A binder for this histone from Thermoprotei has to cover a long run of nonpolar side chains, spread over several helices and interrupted by acidic and basic ones. Burying the former without stranding the latter is the chemical problem. No experiments were involved: the structures and every verdict on binding were computed.

Target sequence: MPRKSRTENLSEIPLAPIDRILHKSGAERVSDEAVRRLRDILERIAEEISKRAVDAAKHARRKTIKREDIDFAIREFEHLFPKS

Starting binder: SSDDDNDEAIIRLIAAAYAAADEFIEEILENARKNGLEVDEETEEAIAEAAYKLVEAVIEEILEILEESDDG

The two are predicted to dock like this:
Amino acid sequence: MPRKSRTENLSEIPLAPIDRILHKSGAERVSDEAVRRLRDILERIAEEISKRAVDAAKHARRKTIKREDIDFAIREFEHLFPKS
Amino acid sequence: SSDDDNDEAIIRLIAAAYAAADEFIEEILENARKNGLEVDEETEEAIAEAAYKLVEAVIEEILEILEESDDG
């Protein structure tokens, strides 16, 4: 269920890391394992972030998840994000 | 047909990246619904932004790990 109507520049960000992987040797092998690992890692992170965001909204007695709830939940995974 | 195999690998990785980002976003939205919480448009954008930053970061981490696996 893609959200492409709201973030039409989505194709720009994911392509750079994929292009970098494909310039390394073994692109076909990397593709299969990378796909499986990517999905597994992101599913685990999404599950954790969603639990933390829900907890933050309930702690604030809101019926809405706010941007700040997402930002706060992401902080544990901050070491994964590119800094610059 | 090694060129065809390489092109397929690129397309599969791009599709997988978009699919993983969509699943990331959908899981957060679904969990919010299960808890009776709404997600406004600004927050959906934040979730999507986080999804694509995480996809990029995870791909880079996987690449670094694969580079180190063959030290000889």
């Amino acid at each position: 269920m893609p959200r492409k109507s709201r973030t039409e520049n989505l194709s720009e960000i994911p392509l750079a890391p994929i292009d970098r992987i494909l310039h390394k040797s073994g692109a076909e092998r990397v593709s299969d394992e990378a796909v499986r690992r990517l999905r597994d890692i992101l599913e685990r992170i999404a599950e954790e972030i969603s639990k933390r965001a829900v907890d933050a909204a309930k702690h604030a007695r809101r019926k809405t998840i706010k941007r700040e709830d997402i930002d706060f939940a992401i902080r544990e995974f901050e070491h994964l994000f590119p800094k610059s | 047909s090694s060129d065809d195999d390489n092109d397929e690998a690129i397309i599969r990785l791009i599709a997988a990246a978009y699919a993983a980002a969509d699943e990331f976003i959908e899981e957060i939205l679904e969990n919010a619904r299960k808890n009776g919480l709404e997600v406004d448009e600004e927050t959906e954008e934040a979730i999507a932004e986080a999804a694509y930053k995480l996809v990029e970061a995870v791909i880079e981490e996987i690449l670094e790990i694969l580079e180190e696996s063959d030290d000889g």

The binder began as two helices joined by a loop, whose E38 made backbone hydrogen bonds to target K63 and I65. Each candidate was built from, and compared with, the best design so far, the incumbent. Below, residues belong to the binder unless assigned to the target.

The first candidate, A32L, was predicted to be severely damaging. The alanine, in helix 1, had only grazed target I65, and the mutant gave no reliable bound structure. There may have been no room for leucine, but without a structure that remains a guess.

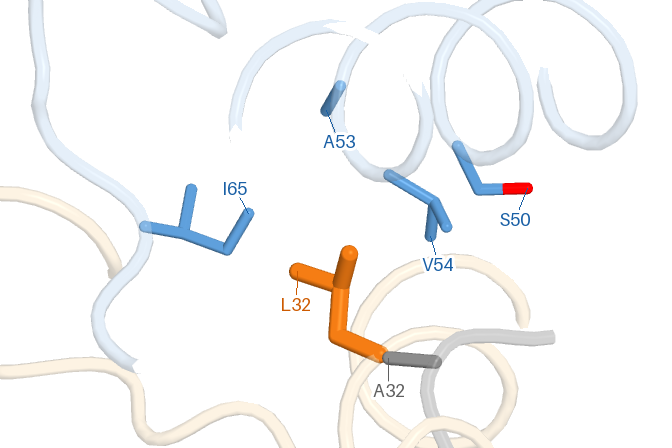
A32L near target S50, A53, V54 and I65, with the old side chain gray, the new one orange and target residues blue. These views use one predicted model apiece and draw its polar contacts as dashes; the discussion ignores those that don't recur across predictions.

I62D, in helix 2, was predicted to be neutral. Isoleucine had rested against target A34, R37 and L38, while aspartate kept only R37 and formed a salt bridge with it. The ion pair plausibly offset the lost packing, and the incumbent stayed.

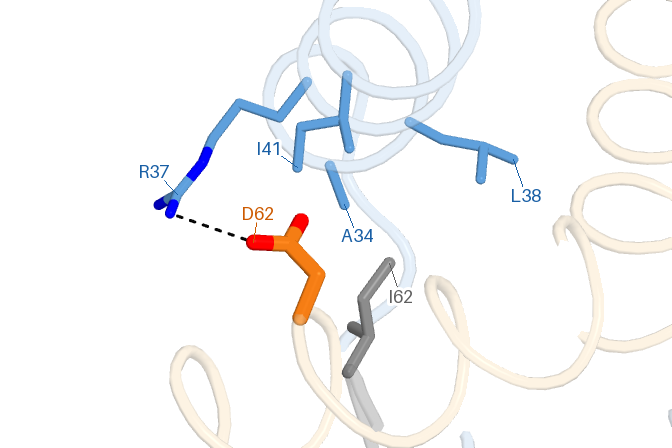
I62D beside target A34, R37, L38 and I41.

E27I, in helix 1, was predicted to be beneficial and became the incumbent. The glutamate had lain against target A46 and E47, placing two negative charges together. Isoleucine kept both contacts and added target E43, so the gain probably came from replacing repulsion with nonpolar packing. Elsewhere, N31 gained a hydrogen bond to target E47, and I14 lost target I18.

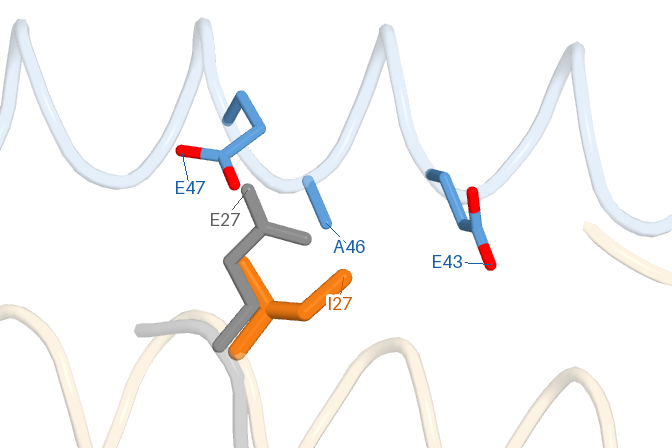
E27I with target E43, A46 and E47.

L54I was predicted to be tolerated, with no real gain, and was not kept. This helix 2 position retained target F81 and added target I45, suggesting that either isomer suited the nonpolar patch.

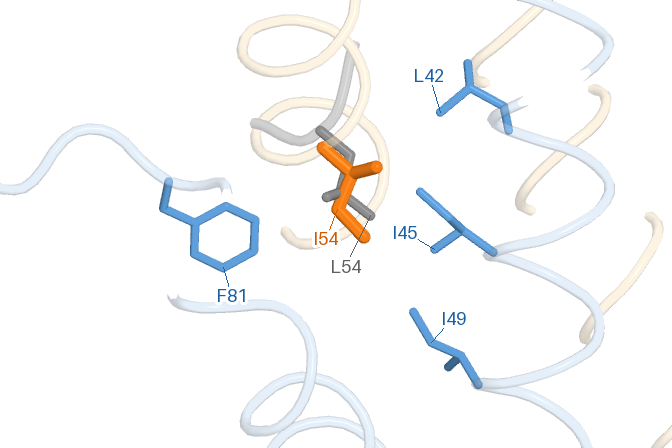
L54I among target L42, I45, I49 and F81.

For I47V, also in helix 2, the prediction was deleterious. Both residues touched target I70, but the salt bridge from E23 to target R39 disappeared. The shorter side chain may have subtly reseated the binder, though the local contacts did not explain the loss.

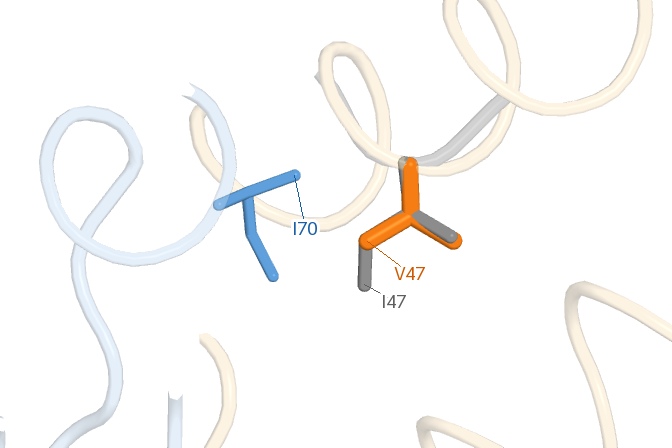
I47V at target I70, with the old binder overlaid on the new pose.

D5E was predicted to be neutral. Near the start of helix 1, aspartate had no consistent partner and glutamate merely brushed target E28, so little was apparently at stake.

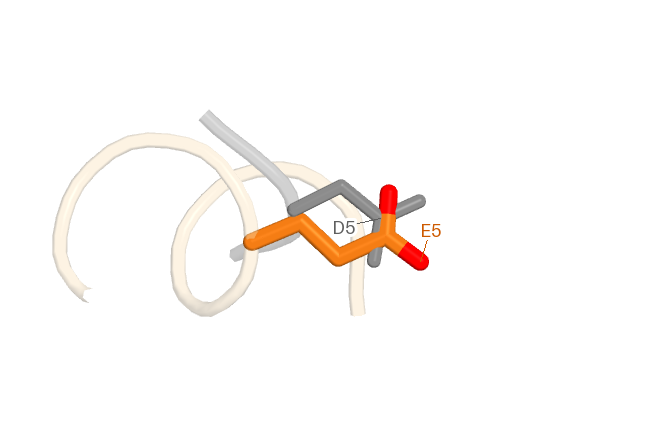
D5E, with no target residue near enough to draw.

The next candidate combined I27V, V39L, E42K and V58T, and was predicted to be strongly deleterious. V27 kept only target A46 from the isoleucine's partners, and T58 held target L38 but lost target I41. L39 sat more firmly on target I65, while K42 traded packing against target R67 for a backbone hydrogen bond. N31 also lost its bond to target E47, and V55 lost target L42. Thinner nonpolar coverage was a likely cause, but no single mutation could be blamed.

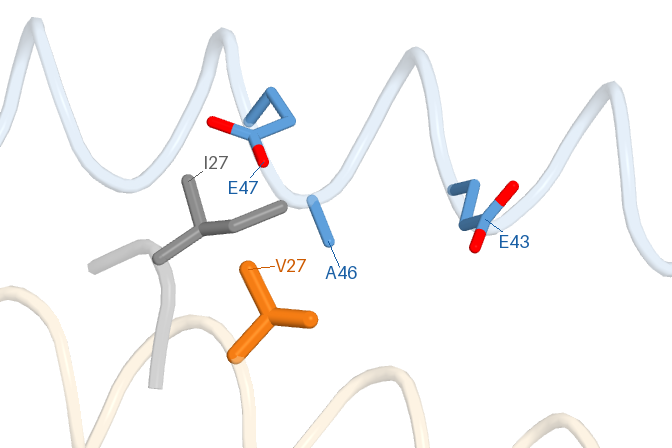
I27V facing target E43, A46 and E47.

I28E was predicted to be highly damaging. This helix 1 isoleucine had covered target A46, I49 and S50, and glutamate reached only S50. Presumably the mutation both removed hydrophobic packing and put a charge where shedding water was costly.

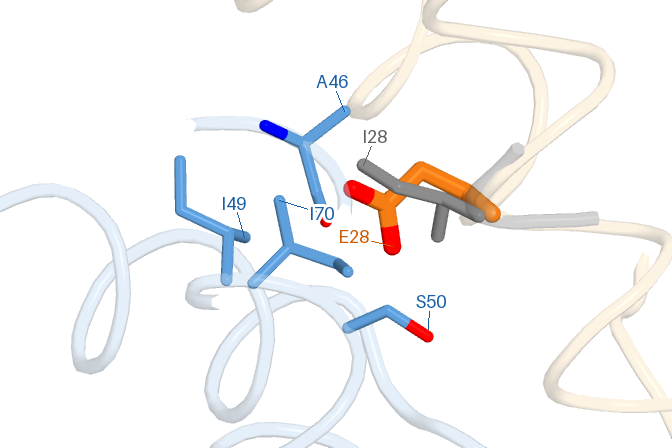
I28E near target A46, I49, S50 and I70.

Together, L37M, L54I, A57G and E61R were predicted to be advantageous, and all four passed into the incumbent. In the loop, M37 kept target A57, K63 and I65 while exchanging target V54 for K58. I54 again added target I45, G57 only skimmed target L80, F81 and P82, and position 61 had no steady partner before or after.

Elsewhere, E42 paired with target R67 and E60 reached target P82, while A20, E23 and N31 lost their links to target L38, R39 and E47, respectively. L54I had been neutral alone, which pointed to the other mutations or the combination without singling one out.

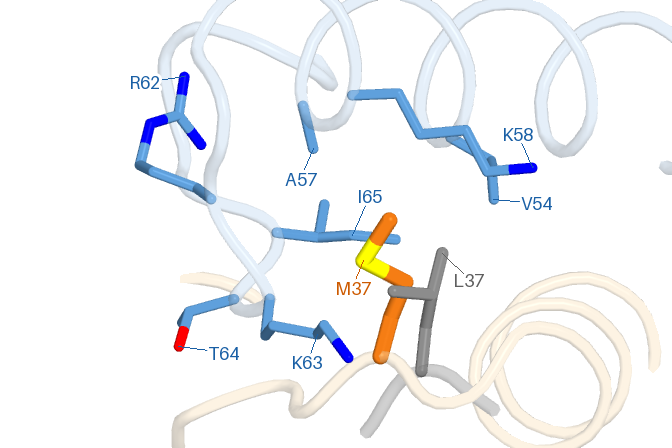
L37M among target V54, A57, K58, R62, K63, T64 and I65.

F24M, in helix 1, was predicted to be beneficial and was carried forward. Methionine kept the ring's contacts with target L42, I45 and A46 but gave up target I49, while K53 gained target P82. A flexible nonpolar chain may have fitted this surface more comfortably than a rigid ring.

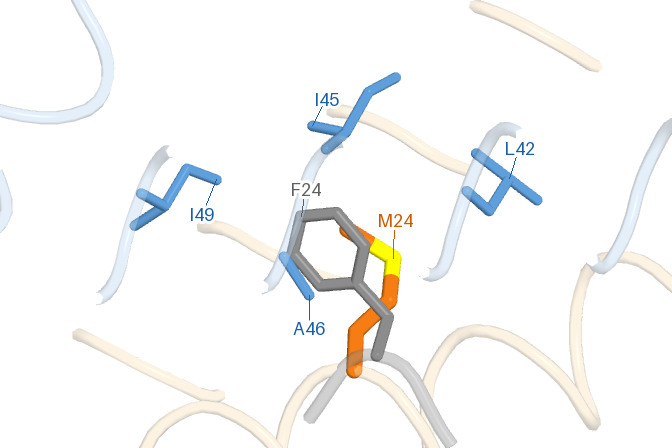
F24M against target L42, I45, A46 and I49.

A candidate carrying M24V, E49D, I54R and E60A was predicted to be severely deleterious. No dependable complex emerged, so only the old contacts could be read. M24 had covered target L42, I45 and A46, E49 had paired with target R67, I54 had met target L80 and F81, and E60 had engaged target P82, K83 and S84. Arginine in a nonpolar patch was a reasonable suspect, but its effect was not isolated.

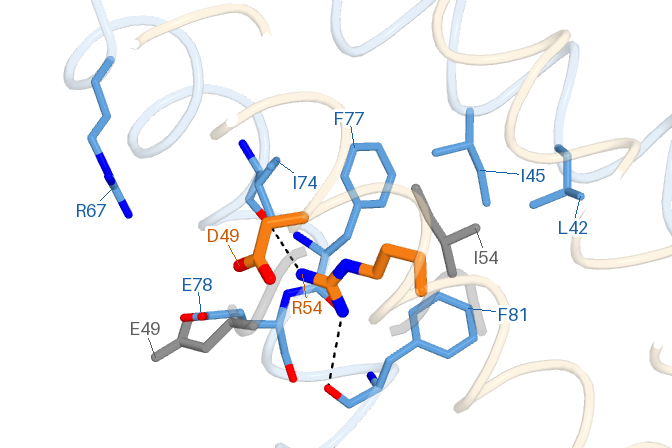
I54R and E49D with target L42, I45, R67, I74, F77, E78 and F81.

T43D, early in helix 2, was predicted to be damaging. Threonine had hydrogen-bonded to the backbone of target I65 and R67 and touched target I65, K66 and I70. Aspartate gained a salt bridge to target K66 but lost the I65 bond and the I70 contact. R12 picked up target L22, whereas E42 lost target R67 and I62 lost target L38. The new ion pair apparently could not replace threonine's close fit.

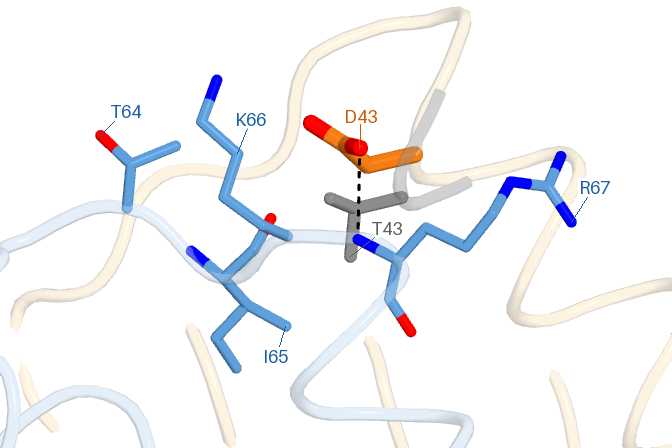
T43D by target T64, I65, K66 and R67, with the old binder overlaid on the new pose.

N35F, E60L, R61W and I65M were jointly predicted to be deleterious. F35 touched target V54 just as asparagine had. L60 kept target P82 but could not hydrogen-bond to the backbone of target K83 or to target S84. Positions 61 and 65 lost target L15 and D19, respectively. The binder also shifted, making and breaking other contacts, so the cause could not be assigned.

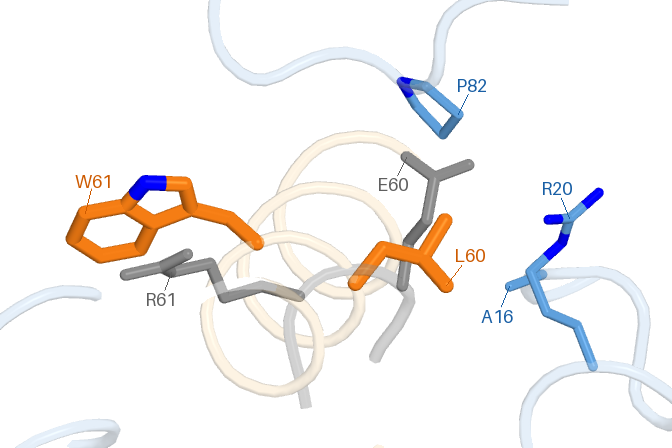
E60L and R61W near target A16, R20 and P82, with the old binder overlaid on the new pose.

A20D, in helix 1, was predicted to be tolerated, though no better. Aspartate kept alanine's contact with target L42 and added target R39 without forming a salt bridge. The nearby positive charge may have eased its accommodation.

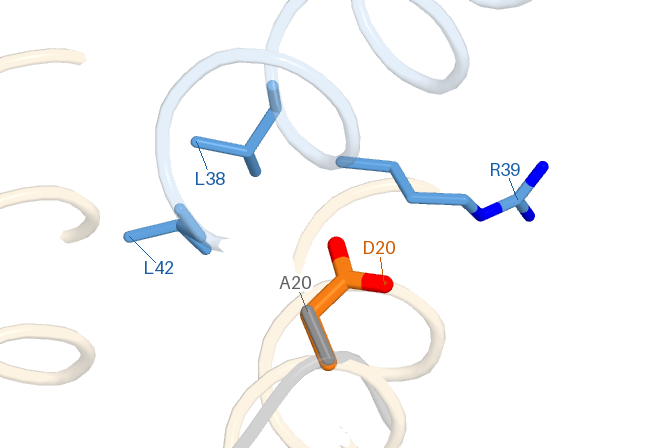
A20D beside target L38, R39 and L42.

At the same position, A20S was predicted to be neutral. Serine simply retained target L42, suggesting that this site accepted small side chains of varied polarity.

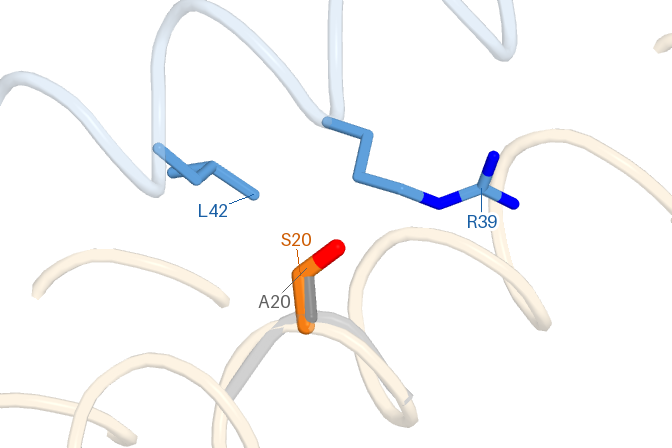
A20S next to target R39 and L42.

The loop mutation E38Y came out as neutral in the prediction. Tyrosine added a contact with target T64 and preserved the hydrogen bonds to target K63 and I65. Those ran between backbones, which probably explained why the side chain mattered little.

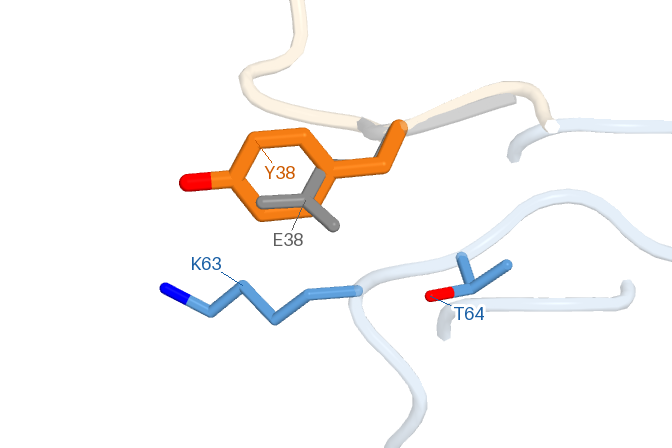
E38Y at target K63 and T64, with the old binder overlaid on the new pose.

E49K, in helix 2, was predicted to be tolerated, without benefit. The salt bridge to target R67 vanished and lysine found no steady partner. That pair seemed dispensable, perhaps because E42 also engaged the same arginine.

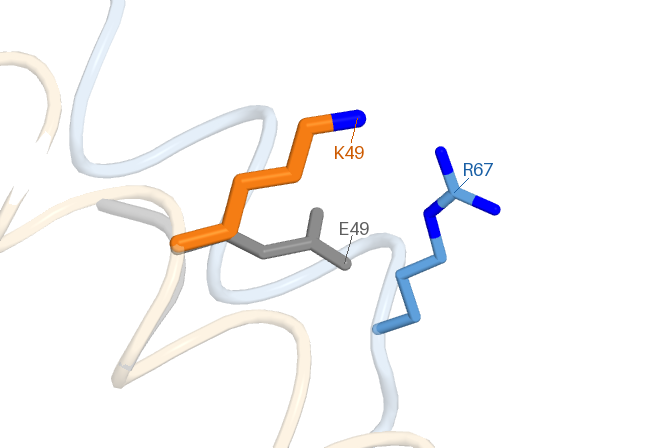
E49K near target R67.

I62M was predicted to be neutral. Both side chains lay against target L38, and the similar result with aspartate suggested a permissive position.

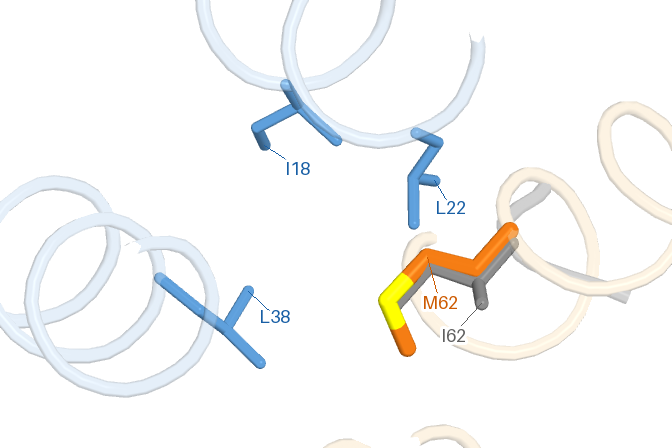
I62M with target I18, L22 and L38.

Tried again on this incumbent, I47V was predicted to be neutral and was not adopted. Valine still touched target I70, although N31 lost its packing against target S50. The E23 salt bridge that broke on the earlier attempt was already absent, which may explain the different outcome.

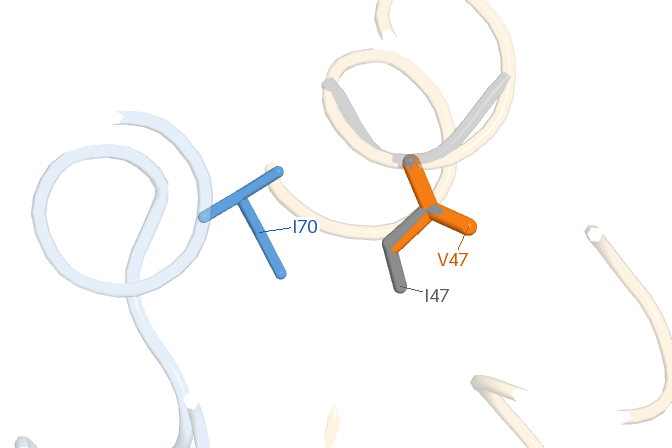
I47V beside target I70.

The best design was therefore the incumbent established by F24M, which also carried E27I, L37M, L54I, A57G and E61R. It was predicted to bind far better than the start, with a confidently modelled interface.

Final binder: SSDDDNDEAIIRLIAAAYAAADEMIEIILENARKNGMEVDEETEEAIAEAAYKIVEGVIERILEILEESDDG

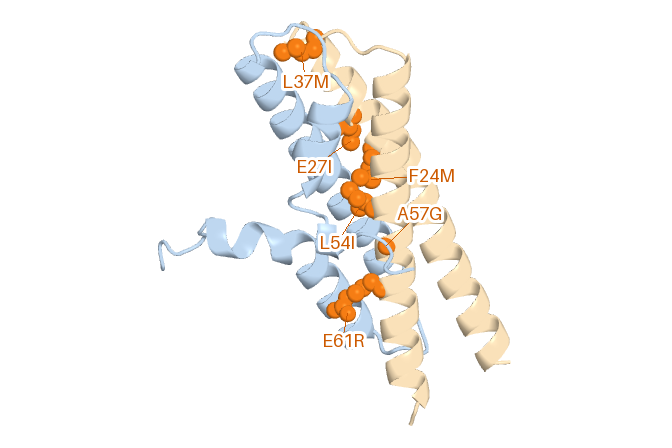
The final complex, with the target pale blue, the binder pale orange and side chains that differ from the start as orange spheres.

For this target, the predictions favored a nonpolar face on helix 1: methionine over phenylalanine at 24 against target L42, I45 and A46, isoleucine at 27 beside target E43 and E47, and isoleucine at 28 over target A46, I49 and S50. They also favored threonine at 43, hydrogen-bonded to the target backbone. The best model anchored the loop through M37 and the backbone of residue 38, and reached the target's C-terminal region through an aliphatic residue at 54 and the hydrogen bonds of E60, though the contributions of M37 and E60 were never isolated.

Positions 5, 20, 38, 49 and 62 accepted the substitutions tried, while valine at 47 depended on context and never helped. The predictions argued against acidic residues at 27, 28 and 43 and against leucine at 32, and new salt bridges gave no predicted advantage where they came at the cost of packing.